Q: The target is the sigma-B regulator RsbR from Streptomyces sp. e14, possibly just one domain of it: MAQGARCAILDVTGVPSADPPAVRQLLRTVAAVRLTGTECVVCGIRPAVAQAVVRLGLDPGTVVTRTSLDDALAYALRRLSSGAGER

The starting minibinder is: SIYIVKKLKKGKTKKEAEKFIEEVMEEFEEMIEEEEDEEIKKILIEQKEATREILIILAKEFGGKVVEVRVMPLFKAGDYIIILSLEIEN

In silico complex, binder last:
Amino acid sequence: MAQGARCAILDVTGVPSADPPAVRQLLRTVAAVRLTGTECVVCGIRPAVAQAVVRLGLDPGTVVTRTSLDDALAYALRRLSSGAGER
Amino acid sequence: SIYIVKKLKKGKTKKEAEKFIEEVMEEFEEMIEEEEDEEIKKILIEQKEATREILIILAKEFGGKVVEVRVMPLFKAGDYIIILSLEIEN
């Protein structure tokens, strides 16, 4: 019996800045969540955190991001609907 | 909607992180026991297990830096979304 689709939204609005180890830990967390079969979306990334990702030379295209929780939720709902492969 | 608000204290031990996870699992168990709709109960059980897996990852990666995790299970048509709002101490 097929399992329902799962999505986790990580809202990091409460993270105003992050040092390089914390940014790496965030990205490892996203990767680990995805390995459990859960689609993962990050939202609420502050400019200082985004600048840290760029400075570390990380590929932002490997992380699904949205600006706000509302945008992340809208994305997750669309993914679950289309990912079901049915109407 | 179901809403769980828990904080990890600035963690000094693995035992403190495990206690937090068990507290979240207990809240899920209460919701499951109170739910009478069998389809919603099944969804809550799946959300409980998915949430546990994610919390173990957070404790491993962020233990002492996580101040607050808010868990909000949402479901629609048998699918579900888990929202985790993190507050991380610098």

A: All structures here are computed, and every verdict on binding comes from a prediction about the interface rather than a measurement.

Q: Each trial mutates the template, meaning the best binder so far. The first is I81P/S85V, in the binder's third strand. I81 rests against target I9, A76, L77 and L80, while S85 grazes target D11. What happens?

A: The variant ranks lower, with no reliable bound structure. Proline may disrupt the strand and cover less of that hydrophobic patch, but the valine could also contribute.

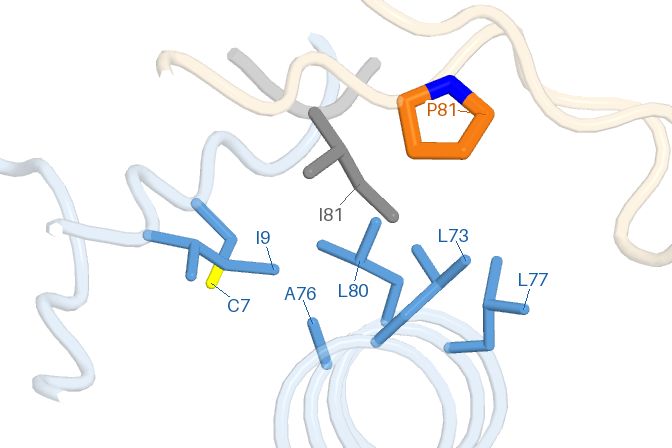
I81P on the earlier design's pose near target I9, A76, L77 and L80, with the old side chain gray, the new one orange and target residues blue. The close-ups each come from a single predicted structure, whose polar contacts are dashed; the description keeps to bonds found in a majority of the models.

Q: What about S85L alone, replacing the serine that brushes target D11?

A: It is predicted to weaken binding, and the binder cannot be placed with confidence. A bulkier, nonpolar side chain may be a poor neighbor for the charged aspartate.

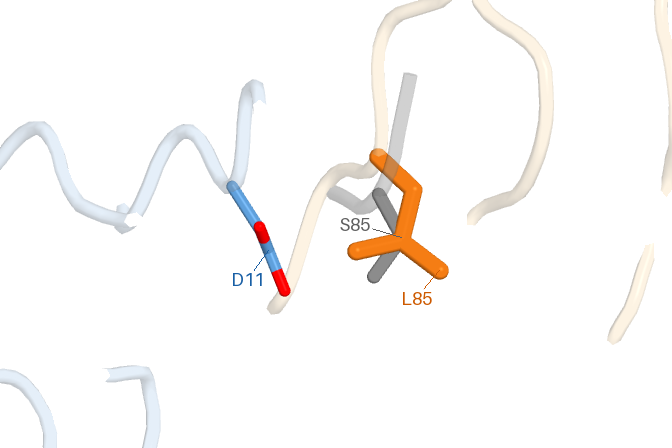
S85L beside target D11.

Q: Next is I57R/G78D. I57, in the binder's second helix, lies against target T29, A32 and V33. G78 is a loop residue with no lasting target contact.

A: The predicted effect is negative, and no dependable pose emerges. Arginine may be too long and charged for that largely nonpolar surface, or the loop may need glycine's flexibility.

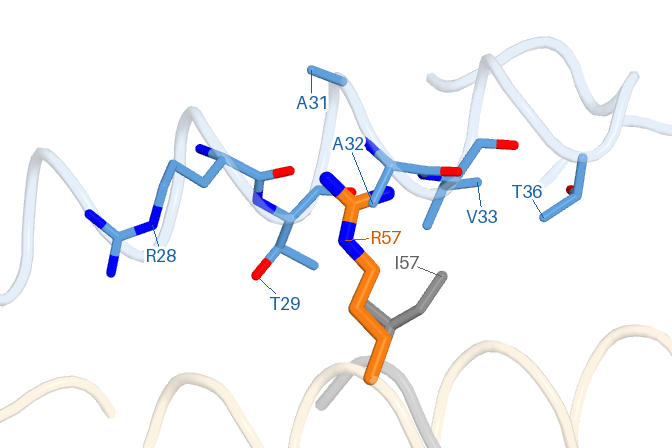
I57R on the earlier design's pose, near target T29, A32 and V33.

Q: How does I81V/L86Q fare? I81 covers the target's I9, A76, L77 and L80, and the backbone of L86 hydrogen-bonds with target D11.

A: It ranks below the template, with its placement uncertain. Valine may underfill the patch. Glutamine can make the same backbone bond as leucine, so any cost there probably comes from the polar side chain.

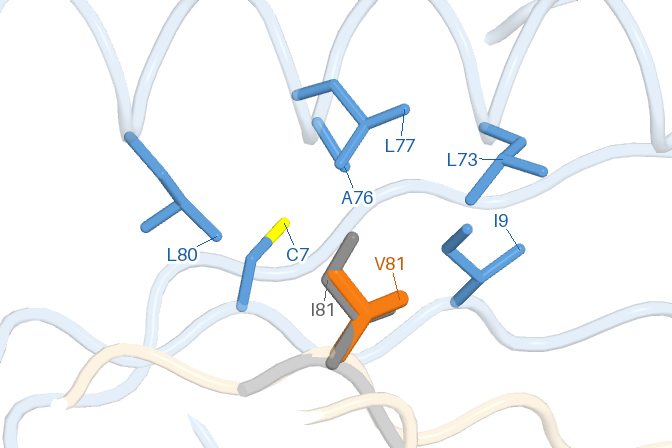
I81V with target I9, A76, L77 and L80.

Q: And E46T/I88L? E46, in the second helix, has no consistent target partner, while I88 in the third strand touches target V15.

A: The ranking is essentially unchanged, and the template stays. L88 still meets V15, T46 touches target Q3, and binder L58 gains contact with target T29. Leucine seems an adequate substitute for isoleucine here, and the added contacts bring no clear advantage.

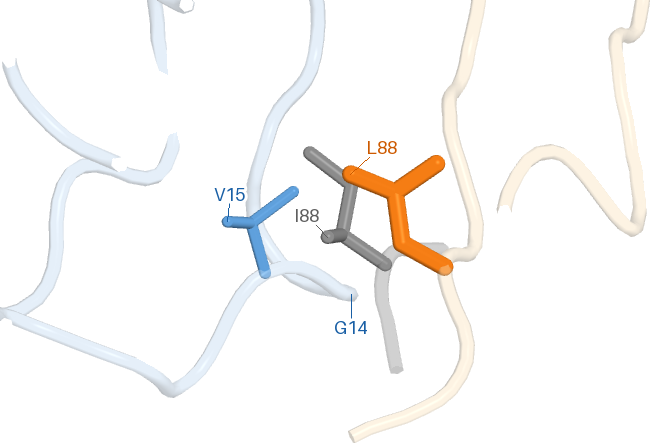
I88L next to target G14 and V15.

Q: F62I/I81K changes both the helix and the strand. F62 leans on target Q25 and L26, and I81 on the hydrophobic patch around target L77.

A: The pair is expected to reduce affinity, and gives no trustworthy complex. Lysine would bring a charge among nonpolar side chains, while isoleucine offers less surface than the aromatic ring. Either could be responsible.

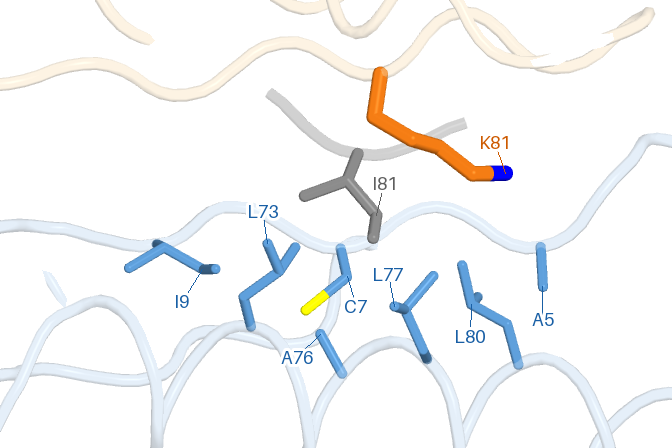
I81K on the earlier design's pose, among target I9, A76, L77 and L80.

Q: Suppose only F62 changes, through F62N, at its contact with target Q25 and L26.

A: That ranks lower, and the predictions settle on no binding mode. This single mutation suggests that the ring matters: small, polar asparagine probably cannot cover the same stretch of target helix.

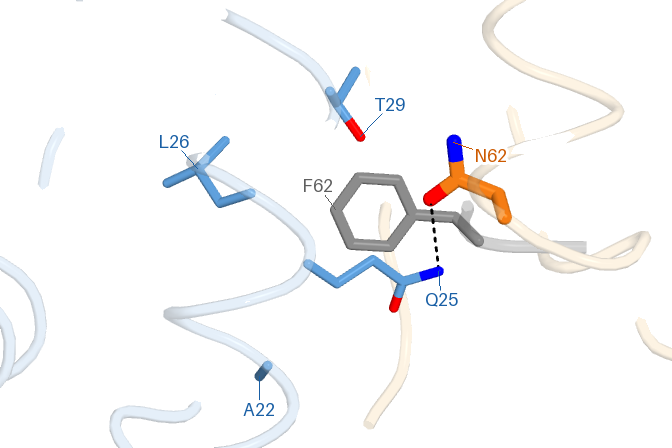
F62N near target Q25, L26 and T29.

Q: What of I81H/I82E? I81 sits on the target's hydrophobic patch, and the backbone of I82 pairs with target C7 and I9.

A: Binding is predicted to weaken, with no convincing pose. Two adjacent hydrophobic residues become polar, which may spoil the packing around the paired strands, though their separate effects are unknown.

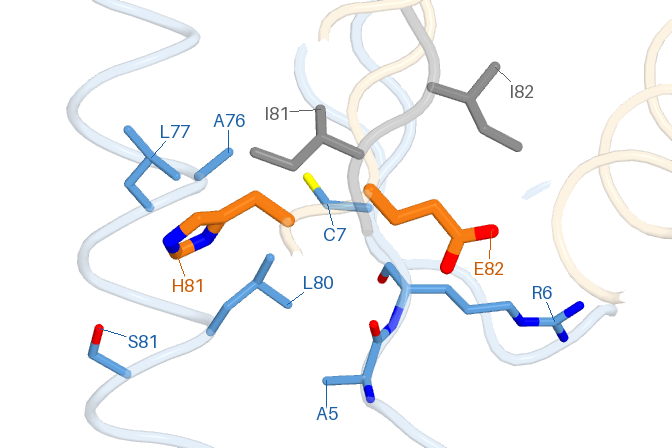
I81H/I82E on the earlier design's pose, near target C7, A76, L77 and L80.

Q: Now E61F/L86H. In the second helix, E61 rests against target R28, forms a salt bridge with it, and has a backbone hydrogen bond to target Q25. L86 pairs with target D11 through its backbone.

A: The predicted effect is negative, and the binder's position is unresolved. Phenylalanine cannot keep the salt bridge, which is one plausible cause; histidine may also fit poorly at 86.

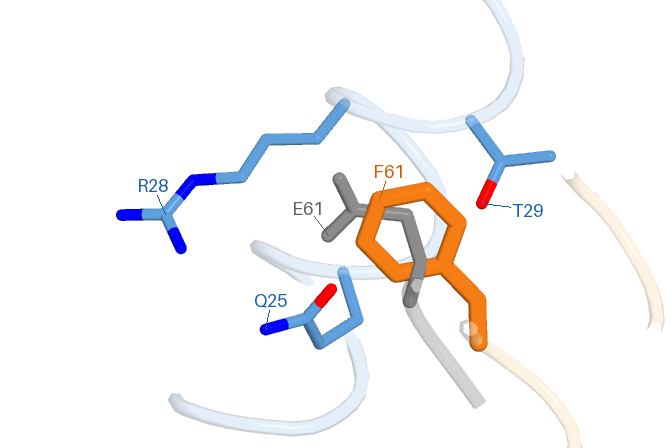
E61F with target Q25, R28 and T29.

Q: How about E61G/L84E? E61 is the partner of target R28. L84, in the third strand, makes backbone bonds with target I9 and D11 and touches target L10.

A: This variant ranks lower and lacks a reliable pose. Glycine removes the charge pairing and tends to loosen a helix, while glutamate puts a charge beside nonpolar L10. Both may hurt.

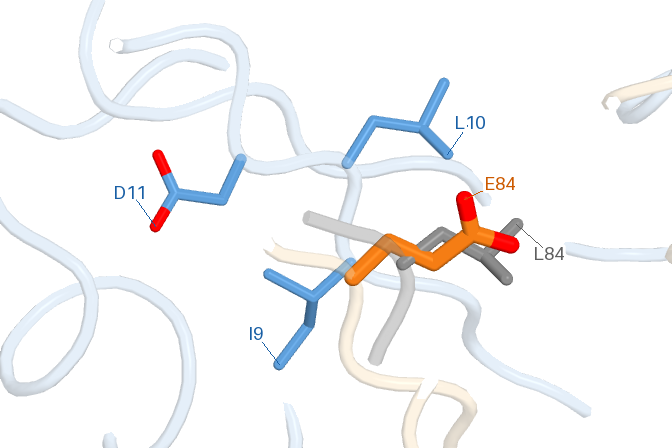
L84E beside target I9, L10 and D11.

Q: The next trial is D79I/I83F, both in the third strand. D79 hydrogen-bonds to the backbone of target A5 and touches target L80. I83 nestles against target I9 and L69.

A: These mutations are expected to reduce affinity, and no bound arrangement is convincing. Isoleucine has no side-chain group for that hydrogen bond, and phenylalanine may be too large for the space at 83.

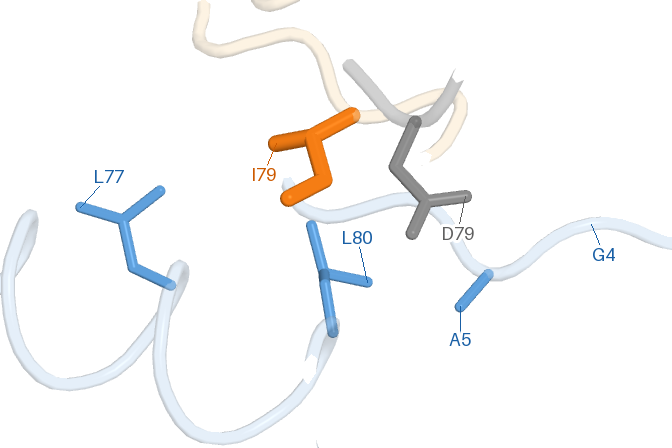
D79I near target A5 and L80.

Q: What does E61K/I83L do, given that E61 pairs with target R28 and I83 contacts target I9 and L69?

A: It ranks lower, with no dependable docking. Lysine would face arginine with a like charge, so repulsion is a reasonable guess. Leucine's different branching could matter too.

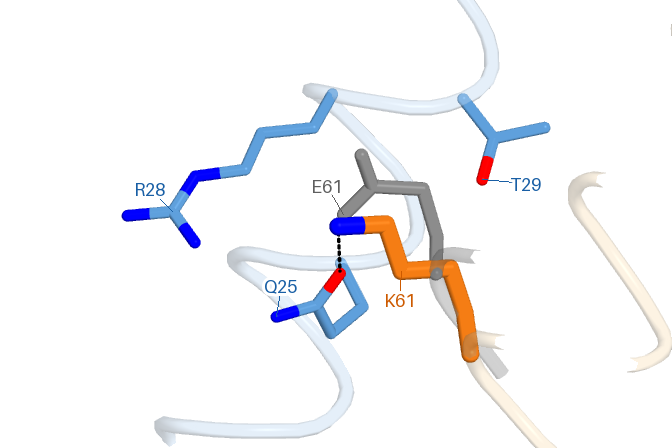
E61K with target Q25 and R28.

Q: And F62V/L86Y? F62 covers target Q25 and L26, while L86 is backbone-bonded to target D11.

A: The prediction is for weaker binding, without a well-defined complex. Valine, like the other smaller replacements at 62, may leave the target helix poorly covered. Tyrosine might also crowd its neighbors.

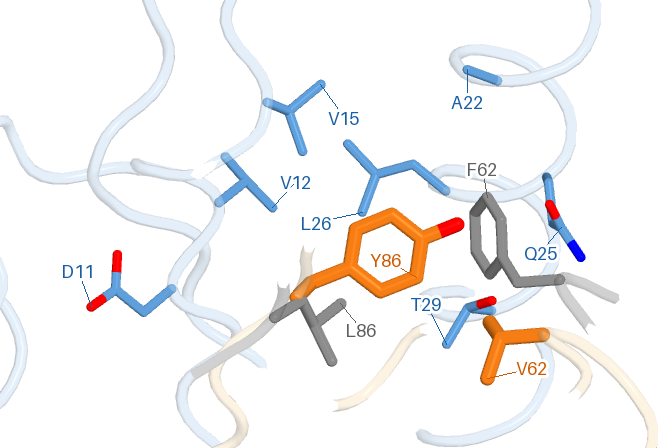
F62V/L86Y near target D11, V15, Q25 and L26.

Q: Next comes D79N/L84I. D79 bonds to the backbone of target A5 and touches target L80. L84 pairs with target I9 and D11 and lies against target L10.

A: This ranks far higher and becomes the template. Both positions keep their contacts, and N79 also packs against A5. Further along the binder strand, S85 now hydrogen-bonds and packs with target D11, and E87 meets target G14. Asparagine keeps hydrogen-bonding ability without the charge, and isoleucine's branching favors strands, so the pairing may sit more snugly. Neither mutation can be credited alone.

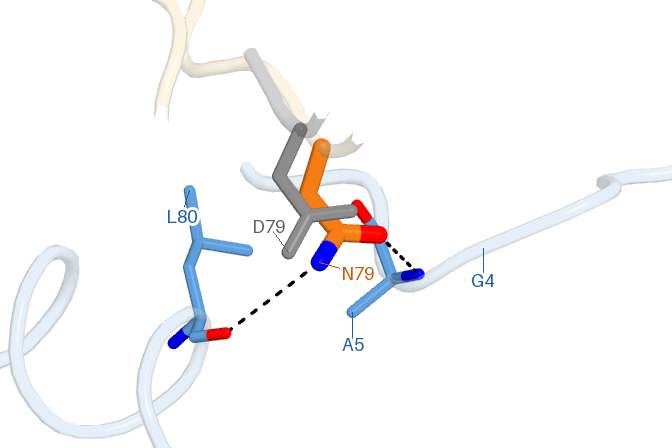
D79N near target G4, A5 and L80.

Q: On that template, what about I4F/V69L? Binder I4 is in a loop and V69 in the second strand, and neither has a steady target contact.

A: The pair is predicted to strengthen binding and is carried forward. Neither new residue engages the target consistently, so their contacts do not explain the gain. Better packing within the binder is one possibility.

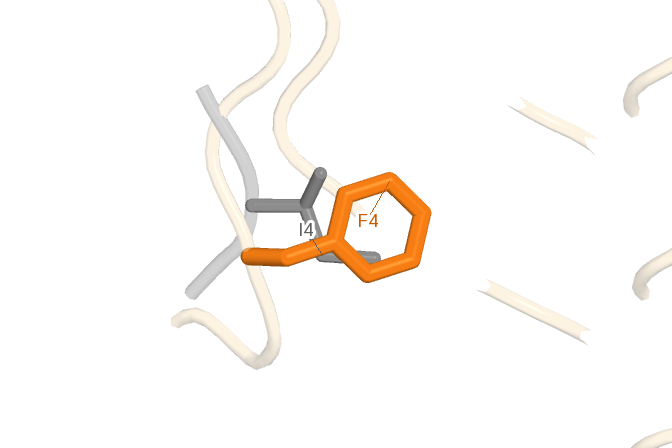
I4F, with no target residue close enough to be drawn.

Q: How does E46F/L74Q compare? E46 just reaches target Q3, and L74, in the second strand, skims target L73.

A: It ranks lower, so the template stays. F46 lies against target R6, while Q74 has no steady partner. Binder I43, E61 and K76 gain packing with target G4, Q25 and L77, respectively. However, binder I57, E61 and F62 lose their packing with target V33, R28 and L26. The helix appears to shift, trading established contacts for less useful ones.

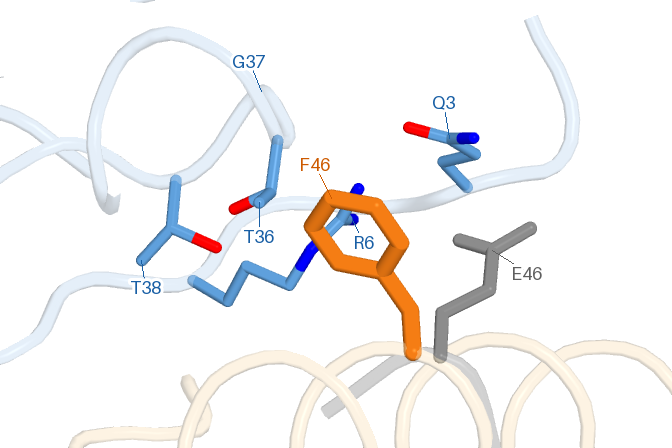
E46F near target Q3, R6 and T36, with the old binder laid onto the new pose.

Q: What about E61D/N79D? E61 has its salt bridge to target R28 and backbone bond to target Q25, and N79 in this template touches target L80.

A: The predicted effect is strongly negative, and no credible pose remains. Aspartate at 61 keeps the charge but may be too short to reach R28 well. N79D also undoes half of an earlier gain, although the starting design has a bound pose with D79. The two effects cannot be separated.

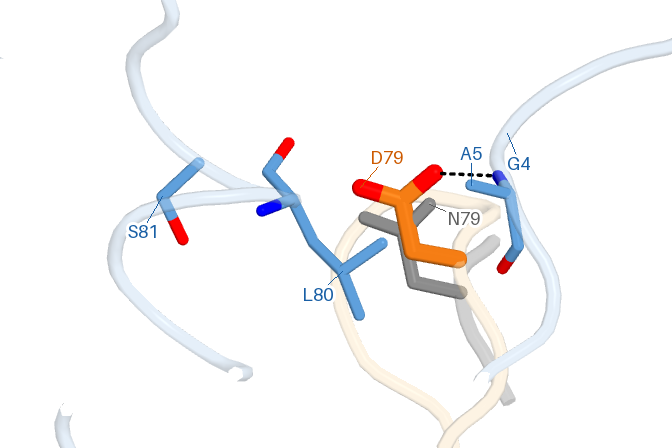
N79D near target A5, L80 and S81.

Q: Then there is I82P. I82 makes backbone hydrogen bonds with target C7 and I9 and touches target A8.

A: It is expected to enhance affinity and becomes the template. P82 keeps the A8 contact and the I9 bond but loses the C7 bond, as proline has no backbone NH. Binder Y80 also loses its backbone bond to C7 and its packing on target R6. In exchange, binder E46 forms a salt bridge with R6, and binder L58 and L74 meet target L10 and L73. Proline may reshape this end of the strand so that the rest of the binder settles closer.

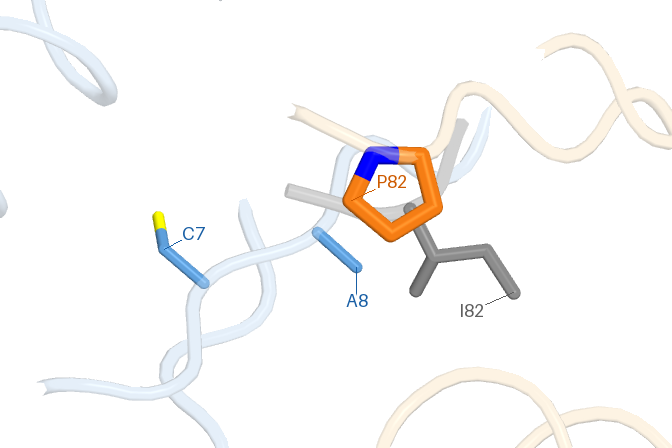
I82P beside target C7 and A8.

Q: And P73F? Binder P73 sits in the second strand, with no persistent target contact.

A: It ranks far lower, and the binder has no reliable placement. No direct contact accounts for this. The proline may hold a local shape that the binding surface depends on, or the large ring may not fit.

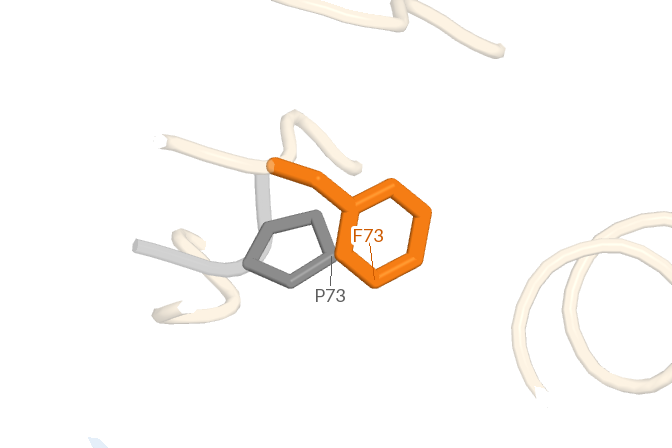
P73F on the earlier design's pose, with no target residue close enough to be drawn.

Q: Which design is best overall?

A: The one carrying I4F/V69L/D79N/I82P/L84I, which ranks far higher than the start and has a confidently predicted interface. Its sequence is: SIYFVKKLKKGKTKKEAEKFIEEVMEEFEEMIEEEEDEEIKKILIEQKEATREILIILAKEFGGKVVELRVMPLFKAGNYIPIISLEIEN

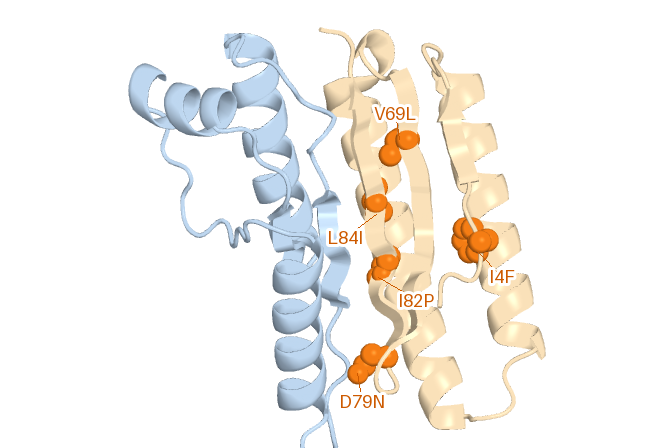
The whole final complex, with the target pale blue, the binder pale orange and side chains that differ from the start as orange spheres.

Q: What does this target want from a binder?

A: The predictions favor a strand paired with the target's own, backed by a helix. Binder P82, I84, L86 and I88 make backbone bonds with target I9, D11 and G14. The favored side chains along this strand are mostly hydrophobic: I81 for the patch of target I9, L73, A76, L77 and L80, I83 for target I9 and L69, I84 for target L10, and L86 and I88 for target V15. Leucine also seems tolerated at 88. Small, polar serine is preferred at 85, and neutral asparagine at 79, though its gain comes jointly with I84.

On the helix, the predictions favor nonpolar I54, I57 and L58 against the target surface around T29 and V33, and aromatic F62 over target Q25 and L26. Complementary charges flank them: binder E61 meets target R28, E46 and E53 meet target R6, and K65 meets target D19.

They disfavor leucine at 85, asparagine at 62 and phenylalanine at 73, each tested alone. Paired mutations also argue, less directly, against charges on the hydrophobic contacts and against replacing E61, I81 or L86. Proline depends on its position: it is favored at 82 despite lost backbone bonds, and is worth keeping at 73 even without a steady target contact.